Client: The target is a DUF1857-domain-containing protein from Rhodotorula, possibly a single domain of it: MPAFAATRPVNPPGSSPSLTADQLWAGLGIKARNPQQFVPAITACRVVEETEDKVTRIVRFNDGPEIKEEVHFFPPTIAYFEMSPPSPAPPIRITNLVSYGPPPSHDLLLTFSFAPKLPHLADDEARKLSPEELNDKVGEGVEKAIEVIRDMAREGKL

The starting binder is a nanobody: QVQLVESGGGLVQAGGSLRLSCAASGYTFSGYAMGWFRQAPGKEREGVAAMSDVIRVTLYADSVKGRFTISRDKGKNTVYLQMDSLKPEDTATYYCAAGRIVLLSGEYDHWGQGTQVTVSS

This is the structural model for those sequences.
Amino acid sequence: MPAFAATRPVNPPGSSPSLTADQLWAGLGIKARNPQQFVPAITACRVVEETEDKVTRIVRFNDGPEIKEEVHFFPPTIAYFEMSPPSPAPPIRITNLVSYGPPPSHDLLLTFSFAPKLPHLADDEARKLSPEELNDKVGEGVEKAIEVIRDMAREGKL
Amino acid sequence: QVQLVESGGGLVQAGGSLRLSCAASGYTFSGYAMGWFRQAPGKEREGVAAMSDVIRVTLYADSVKGRFTISRDKGKNTVYLQMDSLKPEDTATYYCAAGRIVLLSGEYDHWGQGTQVTVSS
Repeated sequence: MPAFAATRPVNPPGSSPSLTADQLWAGLGIKARNPQQFVPAITACRVVEETEDKVTRIVRFNDGPEIKEEVHFFPPTIAYFEMSPPSPAPPIRITNLVSYGPPPSHDLLLTFSFAPKLPHLADDEARKLSPEELNDKVGEGVEKAIEVIRDMAREGKL
Repeated sequence: QVQLVESGGGLVQAGGSLRLSCAASGYTFSGYAMGWFRQAPGKEREGVAAMSDVIRVTLYADSVKGRFTISRDKGKNTVYLQMDSLKPEDTATYYCAAGRIVLLSGEYDHWGQGTQVTVSS
């Protein structure tokens, strides 16, 4: 099952309020520490270590085992997650990437990437999905994160 | 014990400038978010500007964007609010706050006692 990434526009036509890059990035920082509202499958999270550019957290997906994640920040655009599931499962590496589309608009974009596989999707199930279906599934997660952050901005939190 | 002490408030004419300072003790800058809030009489306290060391971001309320600048001096353990192009509606008590998450909401762990800013027309 291949690595996959999906991109979505942060401020599509009709969105309100428009998010700035700083608001989006601050929201991703919140996601790193309190991911439950961003990722419904995460039912518990506690931060066990923080340094200037790293957060280490213990998360639980649904009723599964606790999983250690290290979140590395490369401001202002890249949050890199290393997810360490219980043996024998290999680590999963996740990037939350802020980027810009081409001129003249330079539209703000958000990308999530996953390697070597999507978490919590069995390999045989993933192999049955077309690239378009994978883009829809992963892209829904990107859109959810954007809308959680937009709600925070609408509420005056960002 | 964390203590935050604001200074630099005062009376200023509309269009003028002030710089507020927030001296922190009992903690290091690293790993903490800092915010500036204000409260005018009869109104709810509102977030003005905030910054985070961990993710190196700044946030500004729409009402102050382009006029106010938050910054810090790690060596002096001090955060600043530079306020330019001041308007009468900026009149308020200004508070410094420290916490774990950068926000323009009042979800901070530690608060200063405030410094008064009065902008005359």

Where does it sit?

Consultant: Numbering runs sequentially along each chain, without an antibody scheme. CDR2 lies against a target helix around W25 and A26, and reaches the target's E52, F73 and P75. CDR3 meets target residues I30, E50, K157 and L158, while framework K74 forms a salt bridge with target E52. All structures and outcomes here are model predictions, so experiments might show something different.

Client: The first round is V54R in CDR2, where the valine rests against target E52 and F73. What happens?

Consultant: It comes out far ahead in the prediction and becomes the parent, the design that further mutations build on. The arginine keeps those contacts, forms a salt bridge with target E50 and hydrogen bonds to the backbone of T51. A long, positive side chain probably suits this acidic patch well enough to outweigh the like charge of nearby target R33.

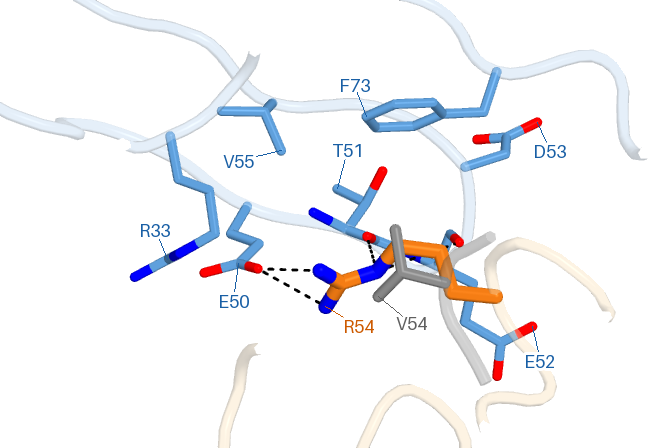
V54R, with the old side chain gray, the new one orange and target residues blue, including R33, E50, T51, E52 and F73. Each close-up shows one of several predicted models, with close polar atoms joined by dashes; a bond that most other predictions lack is treated as absent in the text.

Client: What about V102L in CDR3? That valine only grazes target A26, I30 and L158.

Consultant: It is computed to be strongly unfavorable. Leucine engages those residues no more closely, and binder V57 loses contact with target A26. The larger side chain may disturb the loops, though the contacts hardly explain so large a penalty.

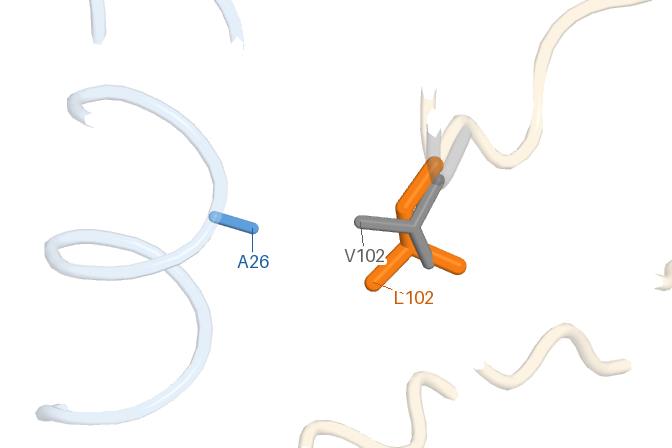
V102L beside target A26.

Client: In CDR2, R56 leans on target P75. How does R56L fare?

Consultant: It comes out behind the parent in the prediction. Leucine still touches P75, but binder V57 loses target W25, and binder R100 loses its salt bridge to E50. The arginine may help seat the surrounding interface.

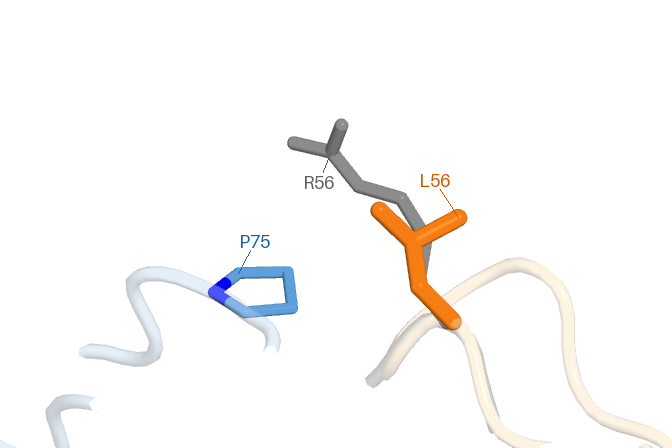
R56L beside target P75.

Client: Binder I55 sits against target W25 and F73, and its backbone hydrogen bonds to W25. What does I55K do?

Consultant: The prediction puts it far behind, with no reliable placement on the target. A likely reason is the cost of burying a charge against this largely nonpolar, aromatic surface.

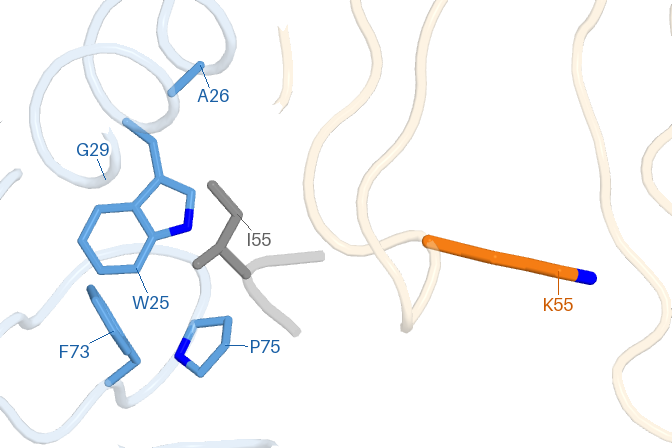
I55K laid onto the parent's pose, near target W25, A26, G29 and F73.

Client: And I55V, at that same contact with W25 and F73?

Consultant: This is also computed to be strongly unfavorable, and the binding arrangement is uncertain. Valine is just a carbon shorter than isoleucine, which suggests that being nonpolar is insufficient and the way the space is filled matters.

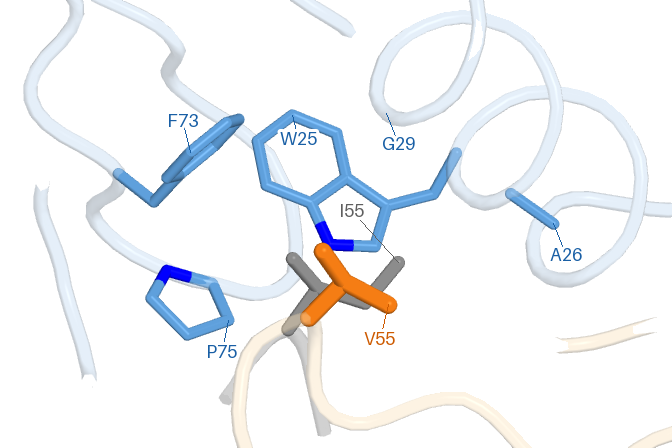
I55V with target W25, G29 and F73.

Client: What if I55P puts a ring in place of the isoleucine there?

Consultant: It comes out behind in the prediction, though less severely. Proline touches target W25, G29 and F73, but has no backbone NH to donate. Its hydrogen bond to W25 disappears and the backbone of binder R56 makes one instead, while binder V57 loses target D22 and W25. The loop seems to compensate only partly.

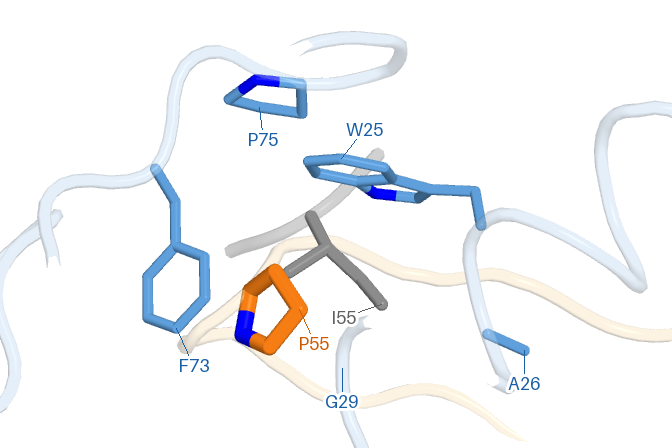
I55P with target W25, G29 and F73.

Client: In CDR1, F29 touches target E52. Does F29H change anything?

Consultant: The prediction is about level with the parent, so F29 stays. Histidine makes no lasting target contact, suggesting that the phenylalanine's contact contributes little.

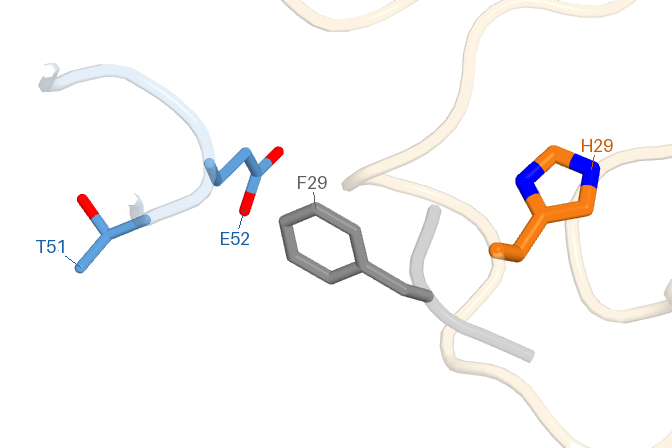
F29H near target T51 and E52.

Client: I101 in CDR3 lies against target I30 and R33. How does the round with I101P go?

Consultant: It is computed to be highly unfavorable, and no dependable complex emerges. Proline may both remove useful packing on the helix and restrict the backbone to a shape that suits CDR3 poorly.

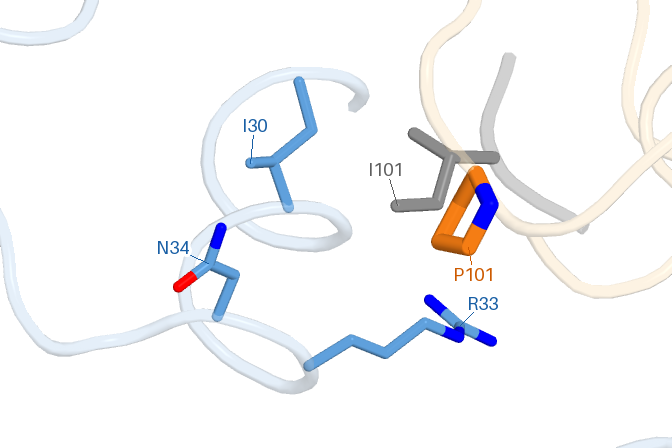
I101P with target I30, R33 and N34.

Client: Further along CDR3, S105 contacts target K157. What about S105Q?

Consultant: That comes out behind in the prediction. Glutamine keeps K157 and also reaches target G156, so touching more of the target is no guarantee of a gain. Confining a longer, flexible side chain may cost more than it returns.

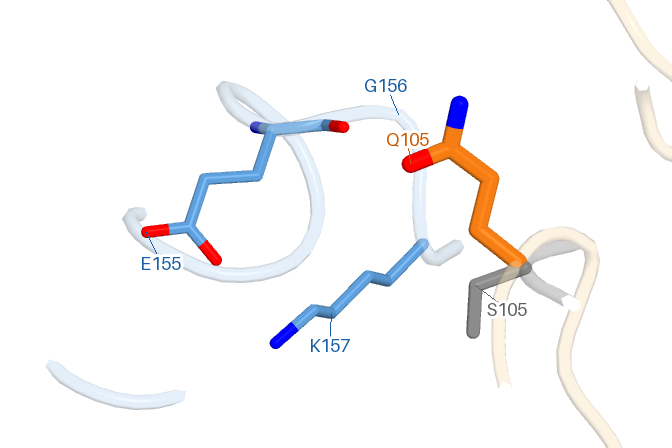
S105Q near target E155, G156 and K157.

Client: And S105A, trimming the same serine beside K157?

Consultant: It too is computed to be unfavorable, although alanine keeps the contact. With both a larger and a smaller replacement behind, serine's compact, polar side chain may be what fits, but no target hydrogen bond confirms a role for its hydroxyl.

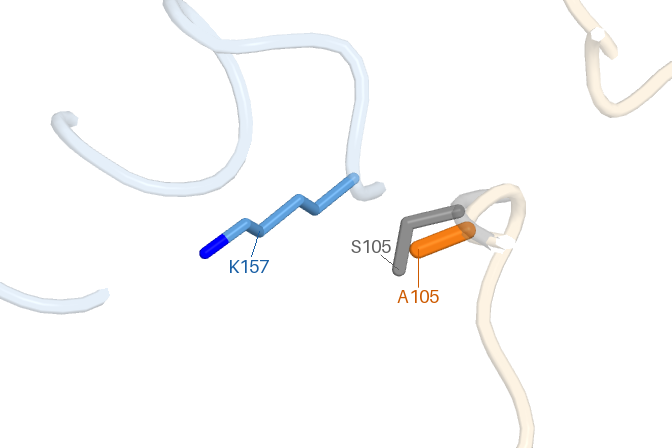
S105A beside target K157.

Client: Binder L103 touches target I30 and K157. What comes of L103G?

Consultant: It falls far behind in the prediction, leaving the nanobody's position unresolved. Glycine removes the side chain and makes the backbone more flexible, and either could undermine CDR3's fit.

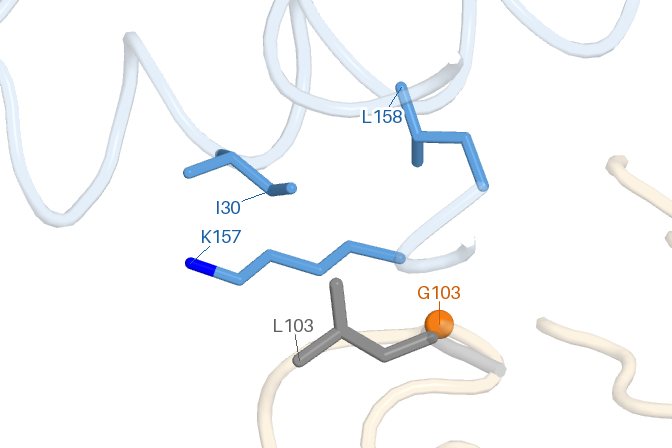
L103G with target I30, K157 and L158.

Client: T58 in CDR2 makes only glancing contact with target D22. How does T58S do?

Consultant: It is computed to be favorable, and joins V54R in the parent. Serine is just as marginal a neighbor of D22, so the contacts don't explain the gain. Removing threonine's methyl group might ease the local conformation.

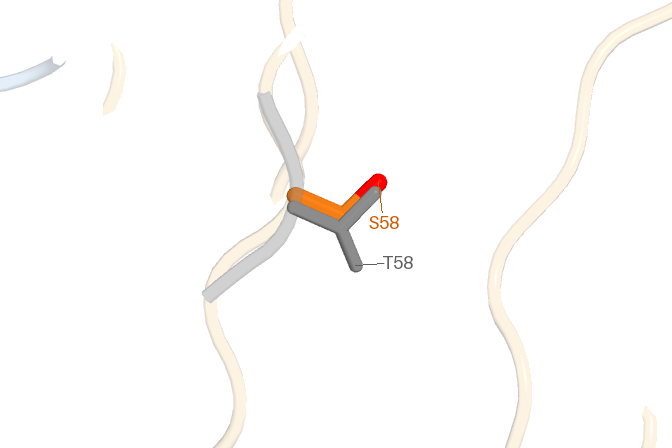
T58S, with no target residue close enough to be drawn.

Client: Binder R100 forms a salt bridge with target E50 and lies against the like-charged R33. What does R100K give?

Consultant: Essentially a tie in the prediction, so R100 remains. Lysine keeps the salt bridge and still touches R33, without their charges coming so close. Either positive residue appears to serve.

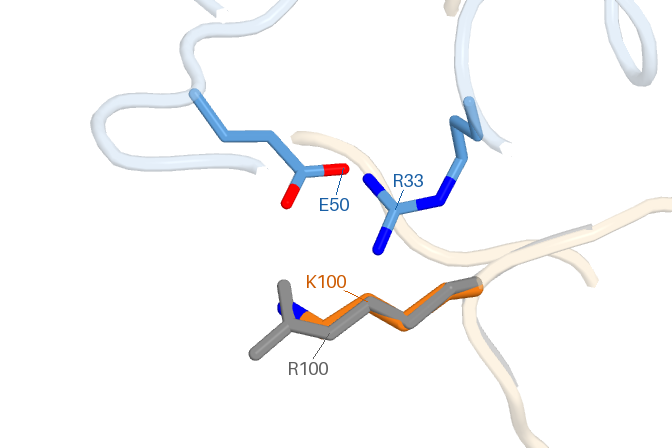
R100K with target R33 and E50.

Client: Back in CDR2, I55 still has its backbone bond to target W25 and its packing against W25 and F73. What about I55L?

Consultant: It comes out ahead in the prediction and is carried forward. Leucine preserves those interactions and adds target G29, while binder R54 gains a hydrogen bond to the backbone of target E52. Branching farther from the backbone probably fits this surface better than isoleucine or valine does, without lysine's charge or proline's missing NH.

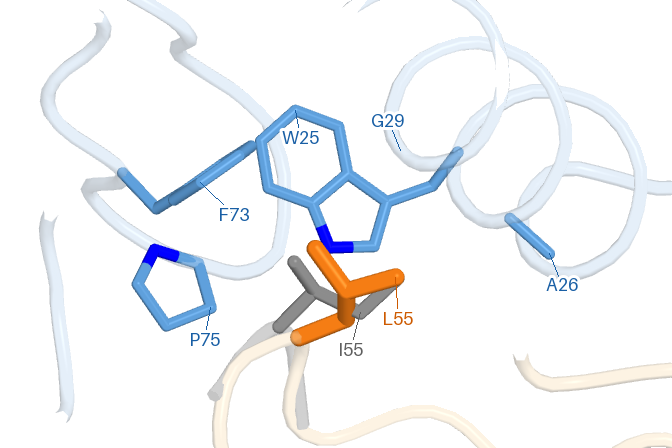
I55L with target W25, A26, G29 and F73.

Client: Binder L59 spans target D22, Q23, A26 and L158. How does L59V compare with this parent?

Consultant: It is computed to be unfavorable by a wide margin. Valine retains only L158, binder V57 loses target W25, and CDR3's contacts shift. Leucine's length seems necessary to bridge the helix and the target's C-terminus.

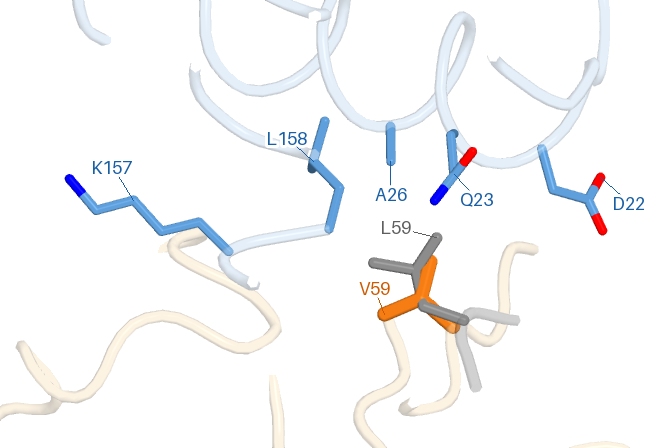
L59V with target D22, Q23, A26 and L158.

Client: What if R56Y replaces the binder arginine that rests on target P75?

Consultant: The prediction places it far behind. Tyrosine touches both P75 and P76, but binder R54 loses its hydrogen bonds to the backbone of target T51 and E52. As with leucine here, local packing survives while other contacts suffer, which suggests that arginine supports the wider arrangement.

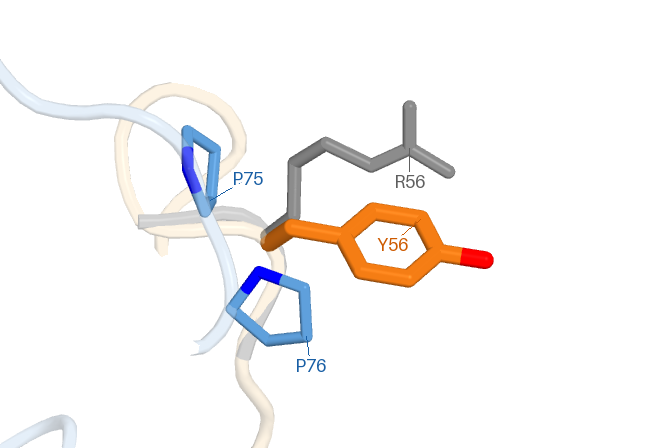
R56Y beside target P75 and P76.

Client: Binder V57 nestles against target D22 and W25. What is the result for V57K?

Consultant: It is computed to be strongly unfavorable, with no trustworthy binding geometry. Lysine could in principle pair with D22, but the space beside W25 may call for something compact and nonpolar.

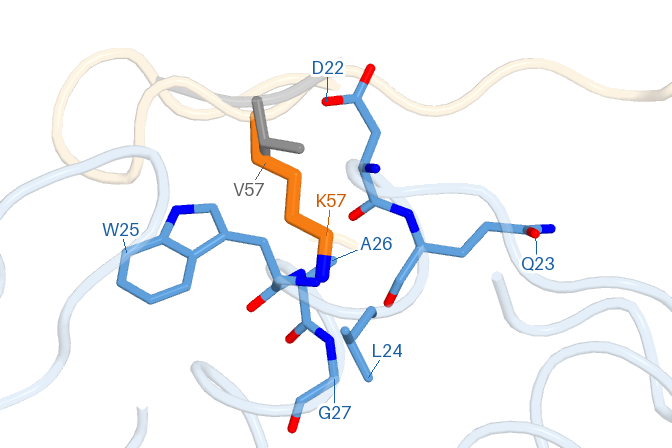
V57K laid onto the parent's pose, near target D22, Q23, W25 and A26.

Client: Binder R54 has its salt bridge to target E50, hydrogen bonds to the T51 and E52 backbone, and contact with F73. What does R54D do?

Consultant: It comes out far behind in the prediction and cannot be placed with confidence. Aspartate is short, cannot donate those hydrogen bonds and would probably be repelled by E50 and E52, consistent with arginine's advantage over valine.

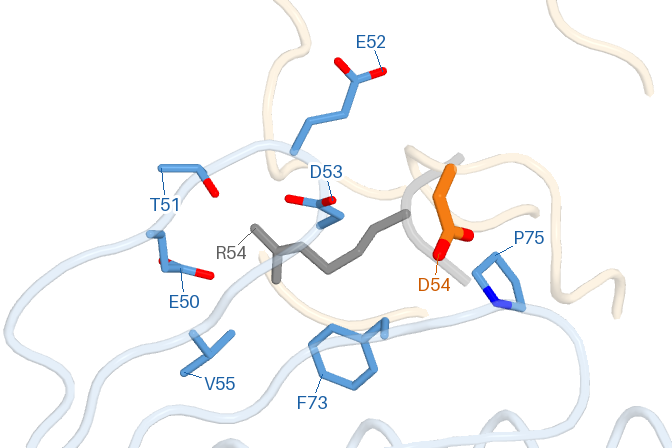
R54D laid onto the parent's pose, near target E50, T51, E52 and F73.

Client: Which design is best overall?

Consultant: V54R/I55L/T58S, which comes out far ahead of the start in the prediction and has a confidently modelled interface: QVQLVESGGGLVQAGGSLRLSCAASGYTFSGYAMGWFRQAPGKEREGVAAMSDRLRVSLYADSVKGRFTISRDKGKNTVYLQMDSLKPEDTATYYCAAGRIVLLSGEYDHWGQGTQVTVSS

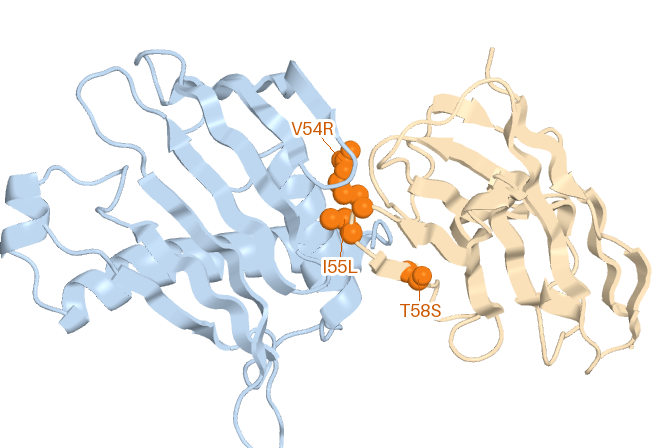
The final complex, with the target pale blue, the binder pale orange and the V54R/I55L/T58S side chains as orange spheres.

Client: So what does this target want from a binder?

Consultant: The predictions favor a CDR2 that matches neighboring acidic and aromatic patches. Arginine at binder position 54 reaches target E50 and the adjacent backbone, while leucine at 55 fits target W25, G29 and F73 and keeps its backbone hydrogen bond. Around them, the preferred binder residues are arginine at 56, a compact valine at 57, serine at 58 for unclear reasons, and leucine at 59 to span the helix and target L158.

In CDR3, they favor keeping nonpolar I101, V102 and L103 and the small, polar S105 along the target's helix and C-terminus, where binder L104 makes a backbone hydrogen bond with target K157. Binder position 100 accepts arginine or lysine, and 29 tolerates histidine. The changes to avoid, by these predictions, are a negative charge at 54, lysine at 55 or 57, shorter side chains at 55, 59 or 103, proline at 55 or 101, leucine or tyrosine at 56, and added bulk at 102 or 105.